Scientist: The target is the LytTR family transcriptional regulator DNA-binding domain-containing protein from Alloscardovia omnicolens.

Target sequence: MVEQIAIETTDGNLYVKTSDIYYMEVRSHKLYYYTAHGVLTAWNSLKAAFTQVENSNFALISRYNVVNLAHVNKYDPVSGDIMVHDTLLHVSRSARREISNKLLEFHARNA

Starting minibinder: QEEERRRESERSREDIRREIREKLIRAREMIKEFERRGDNEEARIDFLRFIFELLFELRQRQQ

Modelled complex:
């Protein structure tokens, strides 16, 4: 499991604990990391950022978002609504089966 | 008295964790059965919604 990653932010390179990352979002051609310490804007693509953390508790829920499963507080597999920390996001229809399975596995492993 | 209260609190937390694990194991077994049968996707999704509602309710009580 990857515990820290290097992020090339718009203000320089930072090392960030993966446990401090709630989710990532692509918006207006920029990548945003929503973390316990604030929002970081980075140059990475969402795919590249997900590759950095694919061996951790992160999952791609749509073409716009990667979420940390450790910070999911609610999930409705019927609607796709998923609450990550304090933010409501949406799991794409095509991703819901995979996300449901990953979330069950995460909680079974970490119970 | 404080030591006894501490032991009861730890036992309660362990009981909740065990219940969560048992329910998750059963839920995963049922999901595998739904997938094996392959014939009632709506029932599988409704079951998953129920399981996630219960899971997150129980985990909130741990905090």
């Amino acid at each position: 499991m990857v515990e820290q990653i290097a992020i090339e932010t718009t203000d320089g390179n930072l090392y960030v604990k993966t446990s401090d990352i709630y989710y990532m979002e692509v918006r207006s051609h920029k990548l945003y990391y929503y973390t316990a310490h604030g929002v970081l804007t980075a140059w990475n693509s969402l795919k590249a950022a997900f590759t950095q953390v694919e061996n951790s508790n992160f999952a791609l829920i749509s073409r716009y978002n990667v979420v940390n499963l450790a910070h999911v507080n609610k999930y409705d597999p019927v609607s796709g609504d998923i609450m990550v920390h304090d933010t409501l996001l949406h799991v794409s229809r095509s991703a819901r089966r995979e996300i449901s399975n990953k979330l069950l596995e995460f909680h079974a492993r970490n119970a | 008295q404080e030591e006894e209260r501490r032991r009861e609190s730890e036992r309660s937390r362990e009981d909740i964790r065990r219940e969560i694990r048992e329910k998750l194991i059963r839920a995963r077994e049922m999901i595998k059965e739904f997938e094996r049968r392959g014939d009632n996707e709506e029932a599988r999704i409704d079951f998953l919604r129920f399981i996630f509602e219960l899971l997150f309710e129980l985990r909130q009580r741990q905090q």

Colleague: All structures and binding outcomes here are computed predictions, not measurements.

Scientist: With R28Y, is binding tightened or loosened?

Colleague: Loosened, the prediction says. Arg28, on the binder's first helix, only grazes target Leu104 and Ala108. Tyrosine packs against target Asn101, Leu104 and Glu105 and hydrogen-bonds to Glu105, so the contacts don't explain the loss. Only improvements carry forward, so the start remains the best design so far.

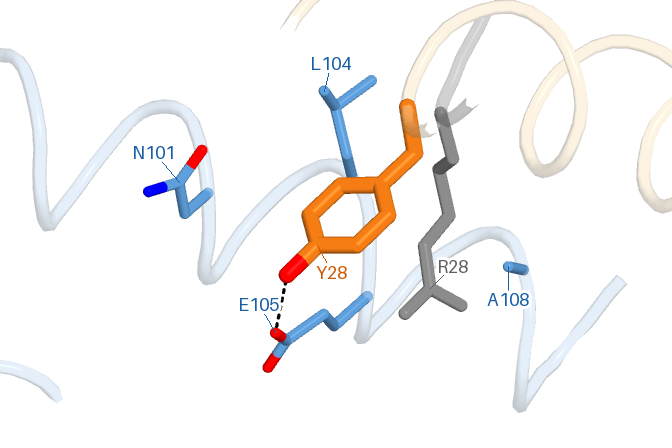
R28Y near target Asn101, Leu104, Glu105 and Ala108, with the old side chain gray, the new one orange and target residues blue. Here and below, any dashes link polar atoms that lie close in one sampled model; some don't hold up in repeat predictions, and the text doesn't count them.

Scientist: Tell me whether L48K gains or loses affinity.

Colleague: It loses a great deal of predicted affinity. Leu48, on the binder's second helix, rests against target Pro77 and Leu104. With lysine, no reliable complex emerges, probably because burying a charge against those nonpolar residues is costly.

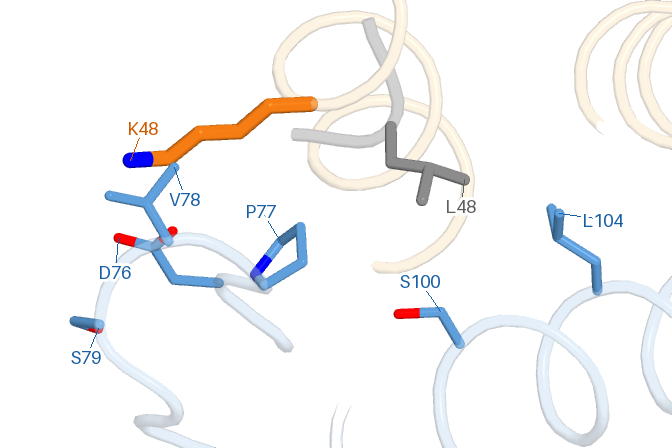
L48K overlaid on the earlier pose, near target Pro77, Ser100 and Leu104.

Scientist: Claim: R49M makes a better binder. Agree or disagree?

Colleague: Disagree; it is predicted to bind far worse. The binder's Arg49 lies along the target loop at Pro77 and Val78 and the adjoining Asp76. The methionine mutant has no dependable pose. Perhaps positive charge near Asp76 helps, although the modelled contact is only packing.

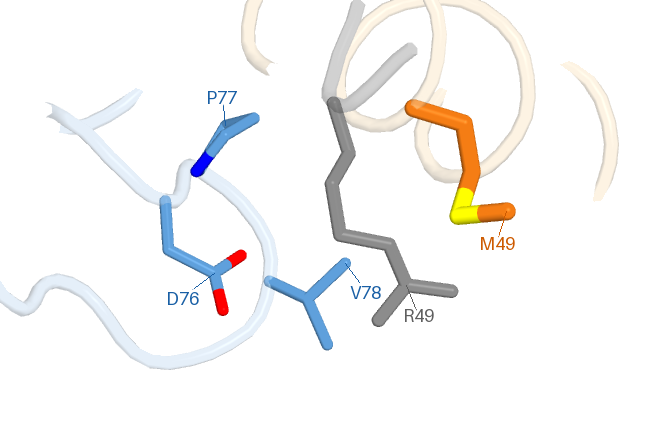
R49M overlaid on the earlier pose, beside target Asp76, Pro77 and Val78.

Scientist: I only have budget for mutants that improve binding. Does F52Q qualify?

Colleague: It doesn't; predicted binding falls sharply. The binder's Phe52 nestles among target Tyr75, Pro77, Ser100, Leu103 and Leu104. Glutamine leaves the pose uncertain, plausibly because a polar amide is a poor filling for this largely hydrophobic pocket.

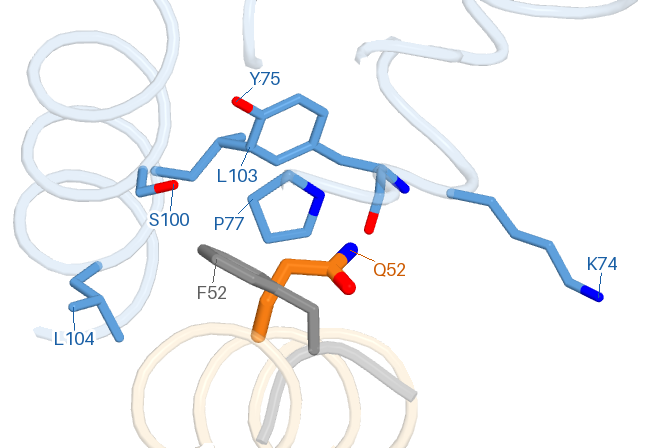
F52Q among target Tyr75, Pro77, Ser100, Leu103 and Leu104.

Scientist: If D46I were the only difference from the best design so far, would binding remain the same?

Colleague: Yes, about the same in the prediction. Aspartate and isoleucine both just brush target Val78, so this second-helix position seems too peripheral for hydrophobicity to pay. Asp46 stays.

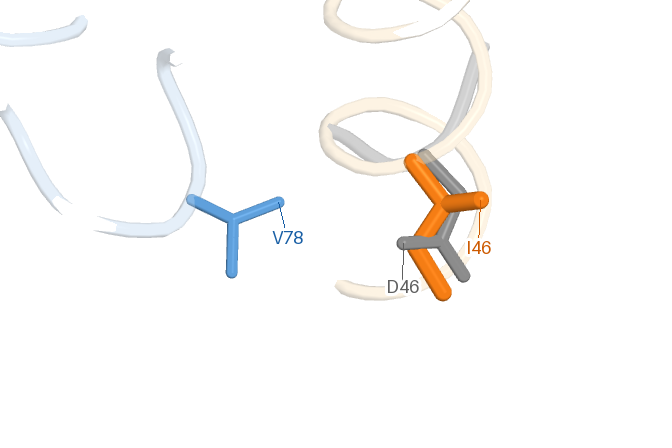
D46I beside target Val78.

Scientist: How does L24R alter recognition of the target?

Colleague: Predicted recognition worsens greatly. Leu24, on the binder's first helix, sits against His107 and Ala108 of a target helix. Arginine yields no credible docking, suggesting that a long, charged side chain doesn't fit there.

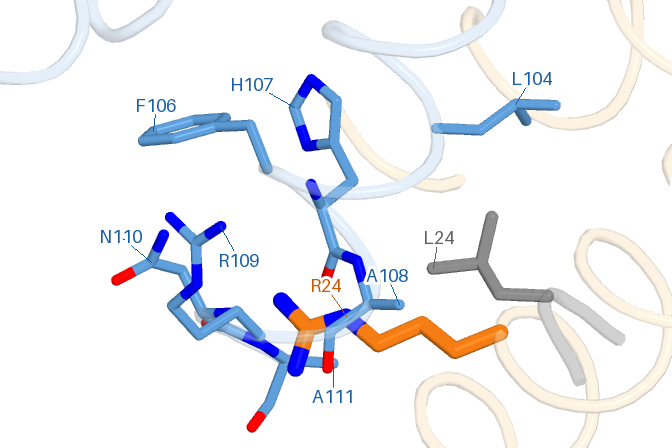
L24R overlaid on the earlier pose, near target Leu104, His107, Ala108 and Ala111.

Scientist: Does R21A tighten or loosen binding?

Colleague: Seemingly neither, as modelled. The binder's Arg21 packs against Ala111, the target's last residue, and hydrogen-bonds to its backbone, while alanine hardly reaches it. A bond to a chain end, which is often mobile, may be worth little. Arg21 stays.

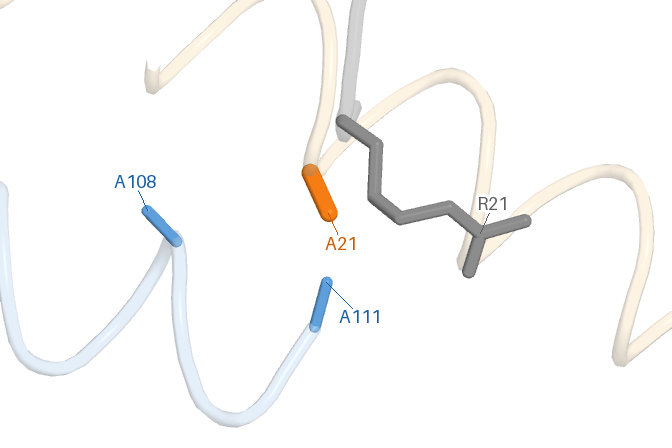
R21A near target Ala108 and Ala111.

Scientist: Does the F52L mutant gain or lose affinity?

Colleague: It is predicted to lose heavily. The binder's ring leaves the pocket around target Tyr75 and Leu103, and no convincing complex forms. Leucine is hydrophobic too, so the pocket probably also demands the right size and shape.

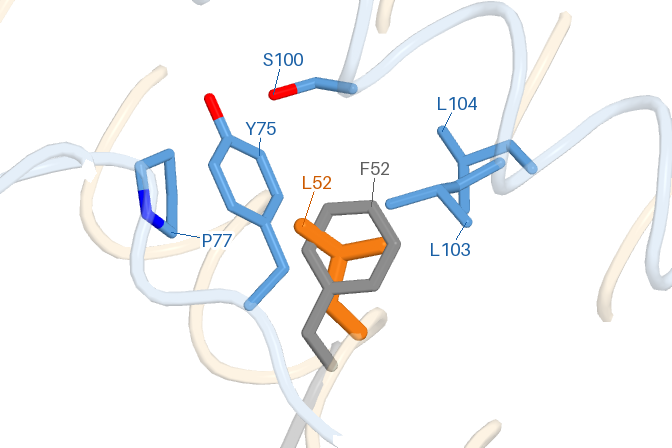
F52L among target Tyr75, Pro77, Ser100, Leu103 and Leu104.

Scientist: Suppose I claim E41L beats the best design so far. Do you agree?

Colleague: No, it is expected to bind far worse. Glu41, on the binder's second helix, forms a salt bridge with target Arg97. Leucine cannot pair with that charge, and the pose becomes unreliable, so the bridge looks like an anchor.

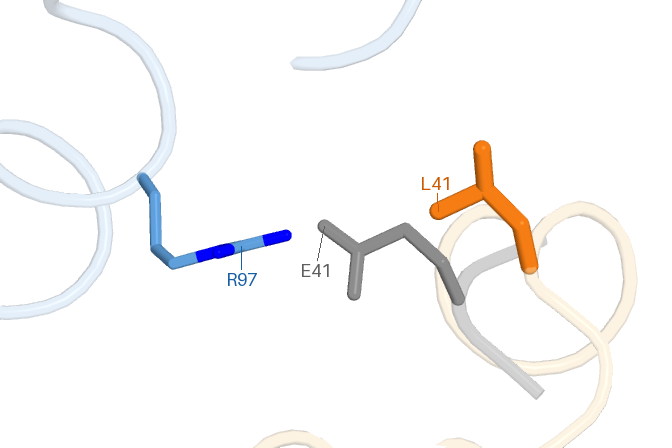
E41L beside target Arg97.

Scientist: Does E35D earn a place in my budget?

Colleague: It does; predicted binding rises greatly, making this the best design so far. Aspartate, one carbon shorter, keeps the first helix's salt bridge to target Arg97. Elsewhere, binder Arg28 gains a salt bridge to target Glu105, and binder Arg44 packs against target Arg97 and hydrogen-bonds to Asn101. The shorter reach may let the surfaces settle together better.

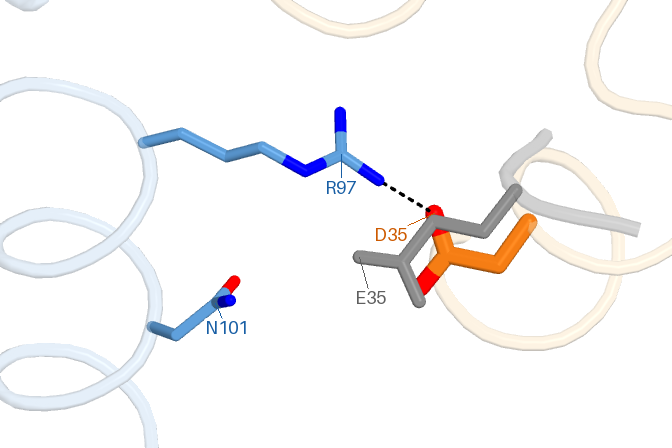
E35D near target Arg97 and Asn101.

Scientist: If I added only R28L to that design, would binding remain the same?

Colleague: No, it is predicted to decrease. The binder's Arg28 now packs against target Leu104 and Ala108 and pairs with Glu105. Leucine touches Leu104 and Glu105 without the salt bridge, and binder Arg49 leaves target Asp76. Since tyrosine also fell short, positive charge may suit this spot near Glu105.

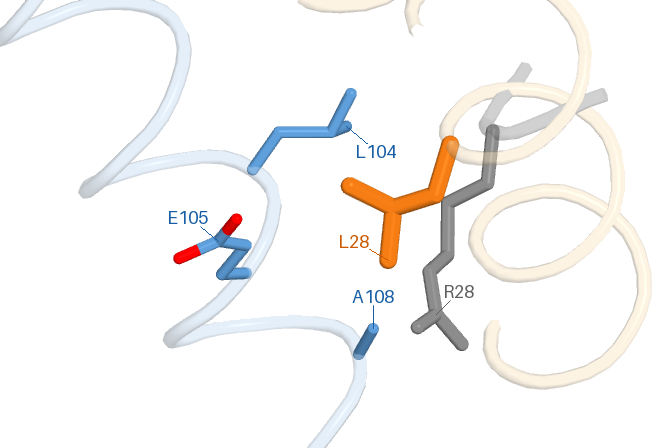
R28L near target Leu104, Glu105 and Ala108.

Scientist: What does R44E do to recognition?

Colleague: It worsens sharply in the model. The binder's Arg44 lies against the like-charged target Arg97 while bonding to Asn101. Glutamate instead pairs with target Arg96. Meanwhile, the salt bridges from binder Arg28 to target Glu105 and binder Glu41 to target Arg97 vanish, and binder Phe56 leaves target Leu103. Removing an apparent repulsion seems to shift the whole interface.

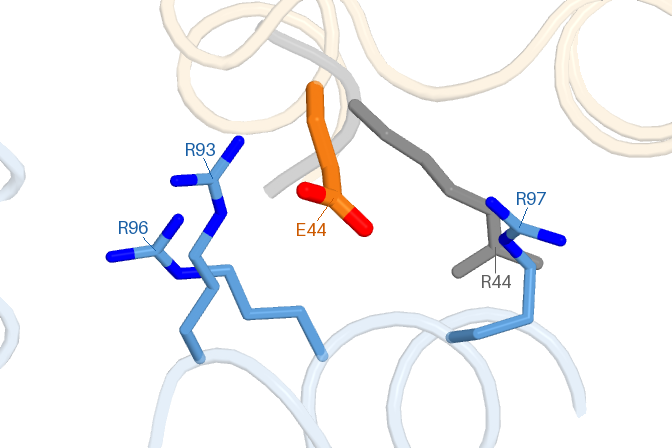
R44E near target Arg93, Arg96 and Arg97, with the old binder overlaid on the new pose.

Scientist: With R59L, is binding tighter or looser?

Colleague: Much looser, by the prediction. Arg59, late in the binder's second helix, packs against target His107, and with leucine the binder finds no clear placement. Arginine's reach or polar tip may be needed, though that contact hardly explains so large a loss.

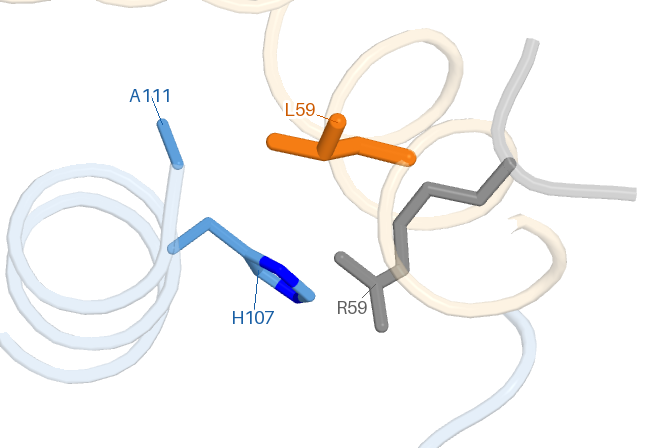
R59L overlaid on the earlier pose, near target His107 and Ala111.

Scientist: Tell me whether F52W gains or loses affinity.

Colleague: It loses a lot, as computed. Tryptophan gives no trustworthy pose in place of the binder's Phe52. It is aromatic but bulkier, and may overfill the space between target Tyr75, Pro77, Leu103 and Leu104.

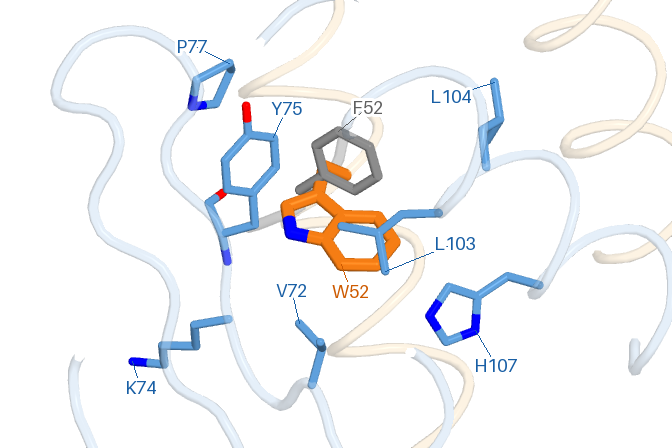
F52W among target Tyr75, Pro77, Leu103, Leu104 and His107.

Scientist: Claim: F52L improves the binder now that it carries Asp35. Agree or disagree?

Colleague: Disagree; predicted binding is again far worse. Without the binder's phenyl ring in the target pocket, the pose stays uncertain. The gain from Asp35 apparently cannot compensate.

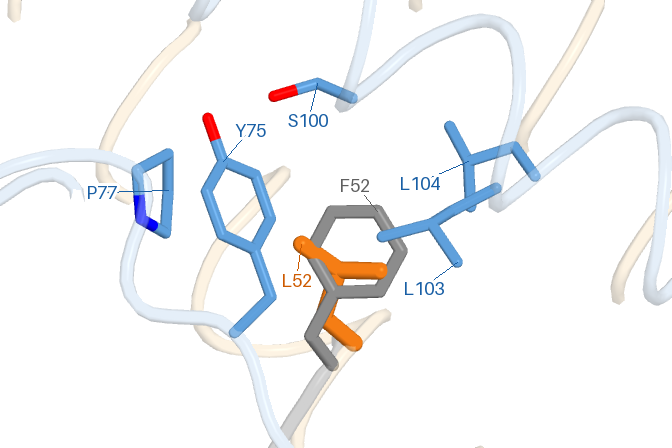
F52L in the Asp35 binder, among target Tyr75, Pro77, Leu103 and Leu104.

Scientist: Would I51R qualify for my budget?

Colleague: It wouldn't; predicted binding goes down. The binder's Ile51 only skims target Leu104, whereas arginine packs against it. Binder Leu48 gains contact with target Pro77, and binder Arg59 bonds to target Asn73. However, binder Arg21, Leu24 and Arg28 lose packing on target Ala111, His107 and Leu104, respectively. The longer side chain may nudge the first helix away.

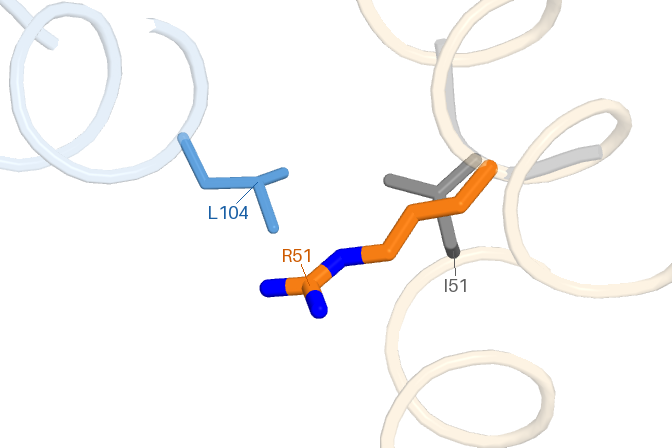
I51R beside target Leu104.

Scientist: If L24S were the only change, would binding remain the same?

Colleague: No, it is predicted to increase, so this becomes the best design so far. The binder's Leu24 touches target His107, while serine reaches Ala108 too. Binder Arg17 and Ile20 gain contact with target Ala111, and Ile20 with His107. A small side chain probably lets the helices draw closer. That seems to outweigh losing the binder's Arg28 salt bridge, Arg44 hydrogen bond and Ile45 packing on target Pro77.

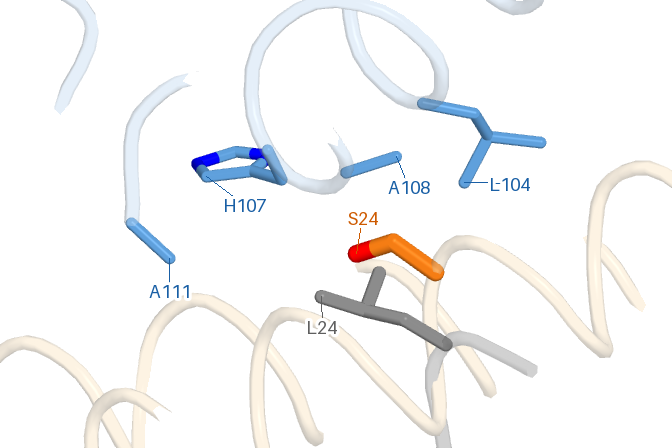
L24S near target Leu104, His107, Ala108 and Ala111.

Scientist: How does S24V then alter recognition?

Colleague: It is predicted to worsen. Valine keeps serine's contacts and adds target Leu104, while binder Ile45 and Arg49 regain target Pro77 and Asp76. But binder Ile25 loses target Ala108, and binder Ala27 and Arg28 lose Leu104. Even valine's modest bulk may prop the helices apart.

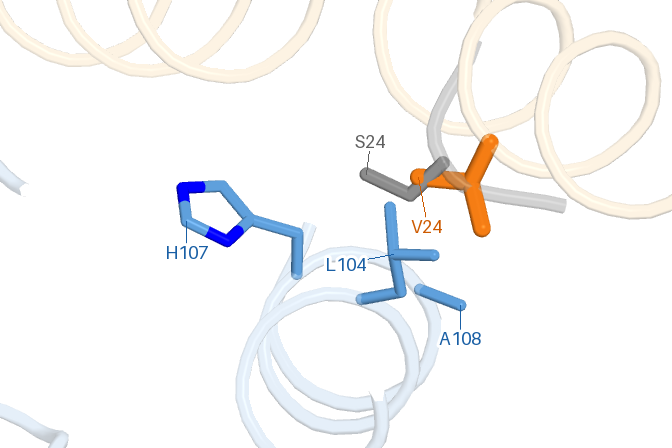
S24V near target Leu104, His107 and Ala108.

Scientist: With A27G, is binding tightened or loosened?

Colleague: Loosened, going by the model. The methyl group of binder Ala27 rests on target Leu104, which glycine scarcely contacts. Binder Ile25 also leaves target Ala108, and binder Arg59 loses a hydrogen bond to the backbone of target Ala70. Glycine removes packing and may also destabilize the first helix.

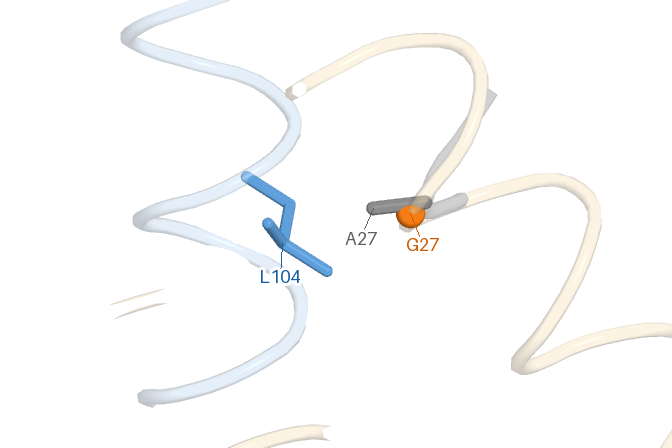
A27G beside target Leu104.

Scientist: Which design comes out best overall?

Colleague: The one carrying E35D/L24S, predicted to bind far better than the start, with a confidently modelled interface.

Final sequence: QEEERRRESERSREDIRREIREKSIRAREMIKEFDRRGDNEEARIDFLRFIFELLFELRQRQQ

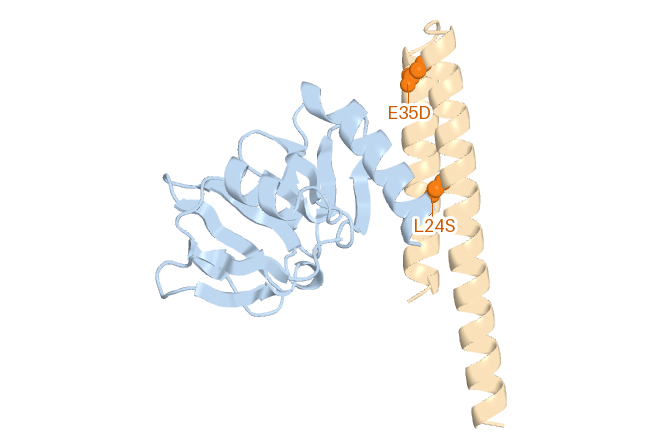
The final complex, with the target pale blue, the binder pale orange and the substituted side chains as orange spheres.

Scientist: So what does this target want from a binder?

Colleague: The predictions favor a closely fitted hydrophobic center. Binder Phe52 fills the pocket formed by target Tyr75, Pro77, Ser100, Leu103 and Leu104, with binder Leu48 and Phe56 packing on either side. They favor acids facing target Arg97, namely binder Glu41 and the shorter Asp35, and small side chains against the target's last helix, namely binder Ser24 and Ala27. Arginine fares best among the residues tried at binder positions 28, 44, 49 and 59, while the substitutions at 21 and 46 make little difference.

They disfavor replacing the binder's Phe52 with something polar, smaller or larger, putting positive charge at 48 or 51, adding bulk at 24, or using glycine at 27. They also argue against reversing Arg44's charge merely because it sits near target Arg97, or adding a local contact at the expense of its neighbors' fit.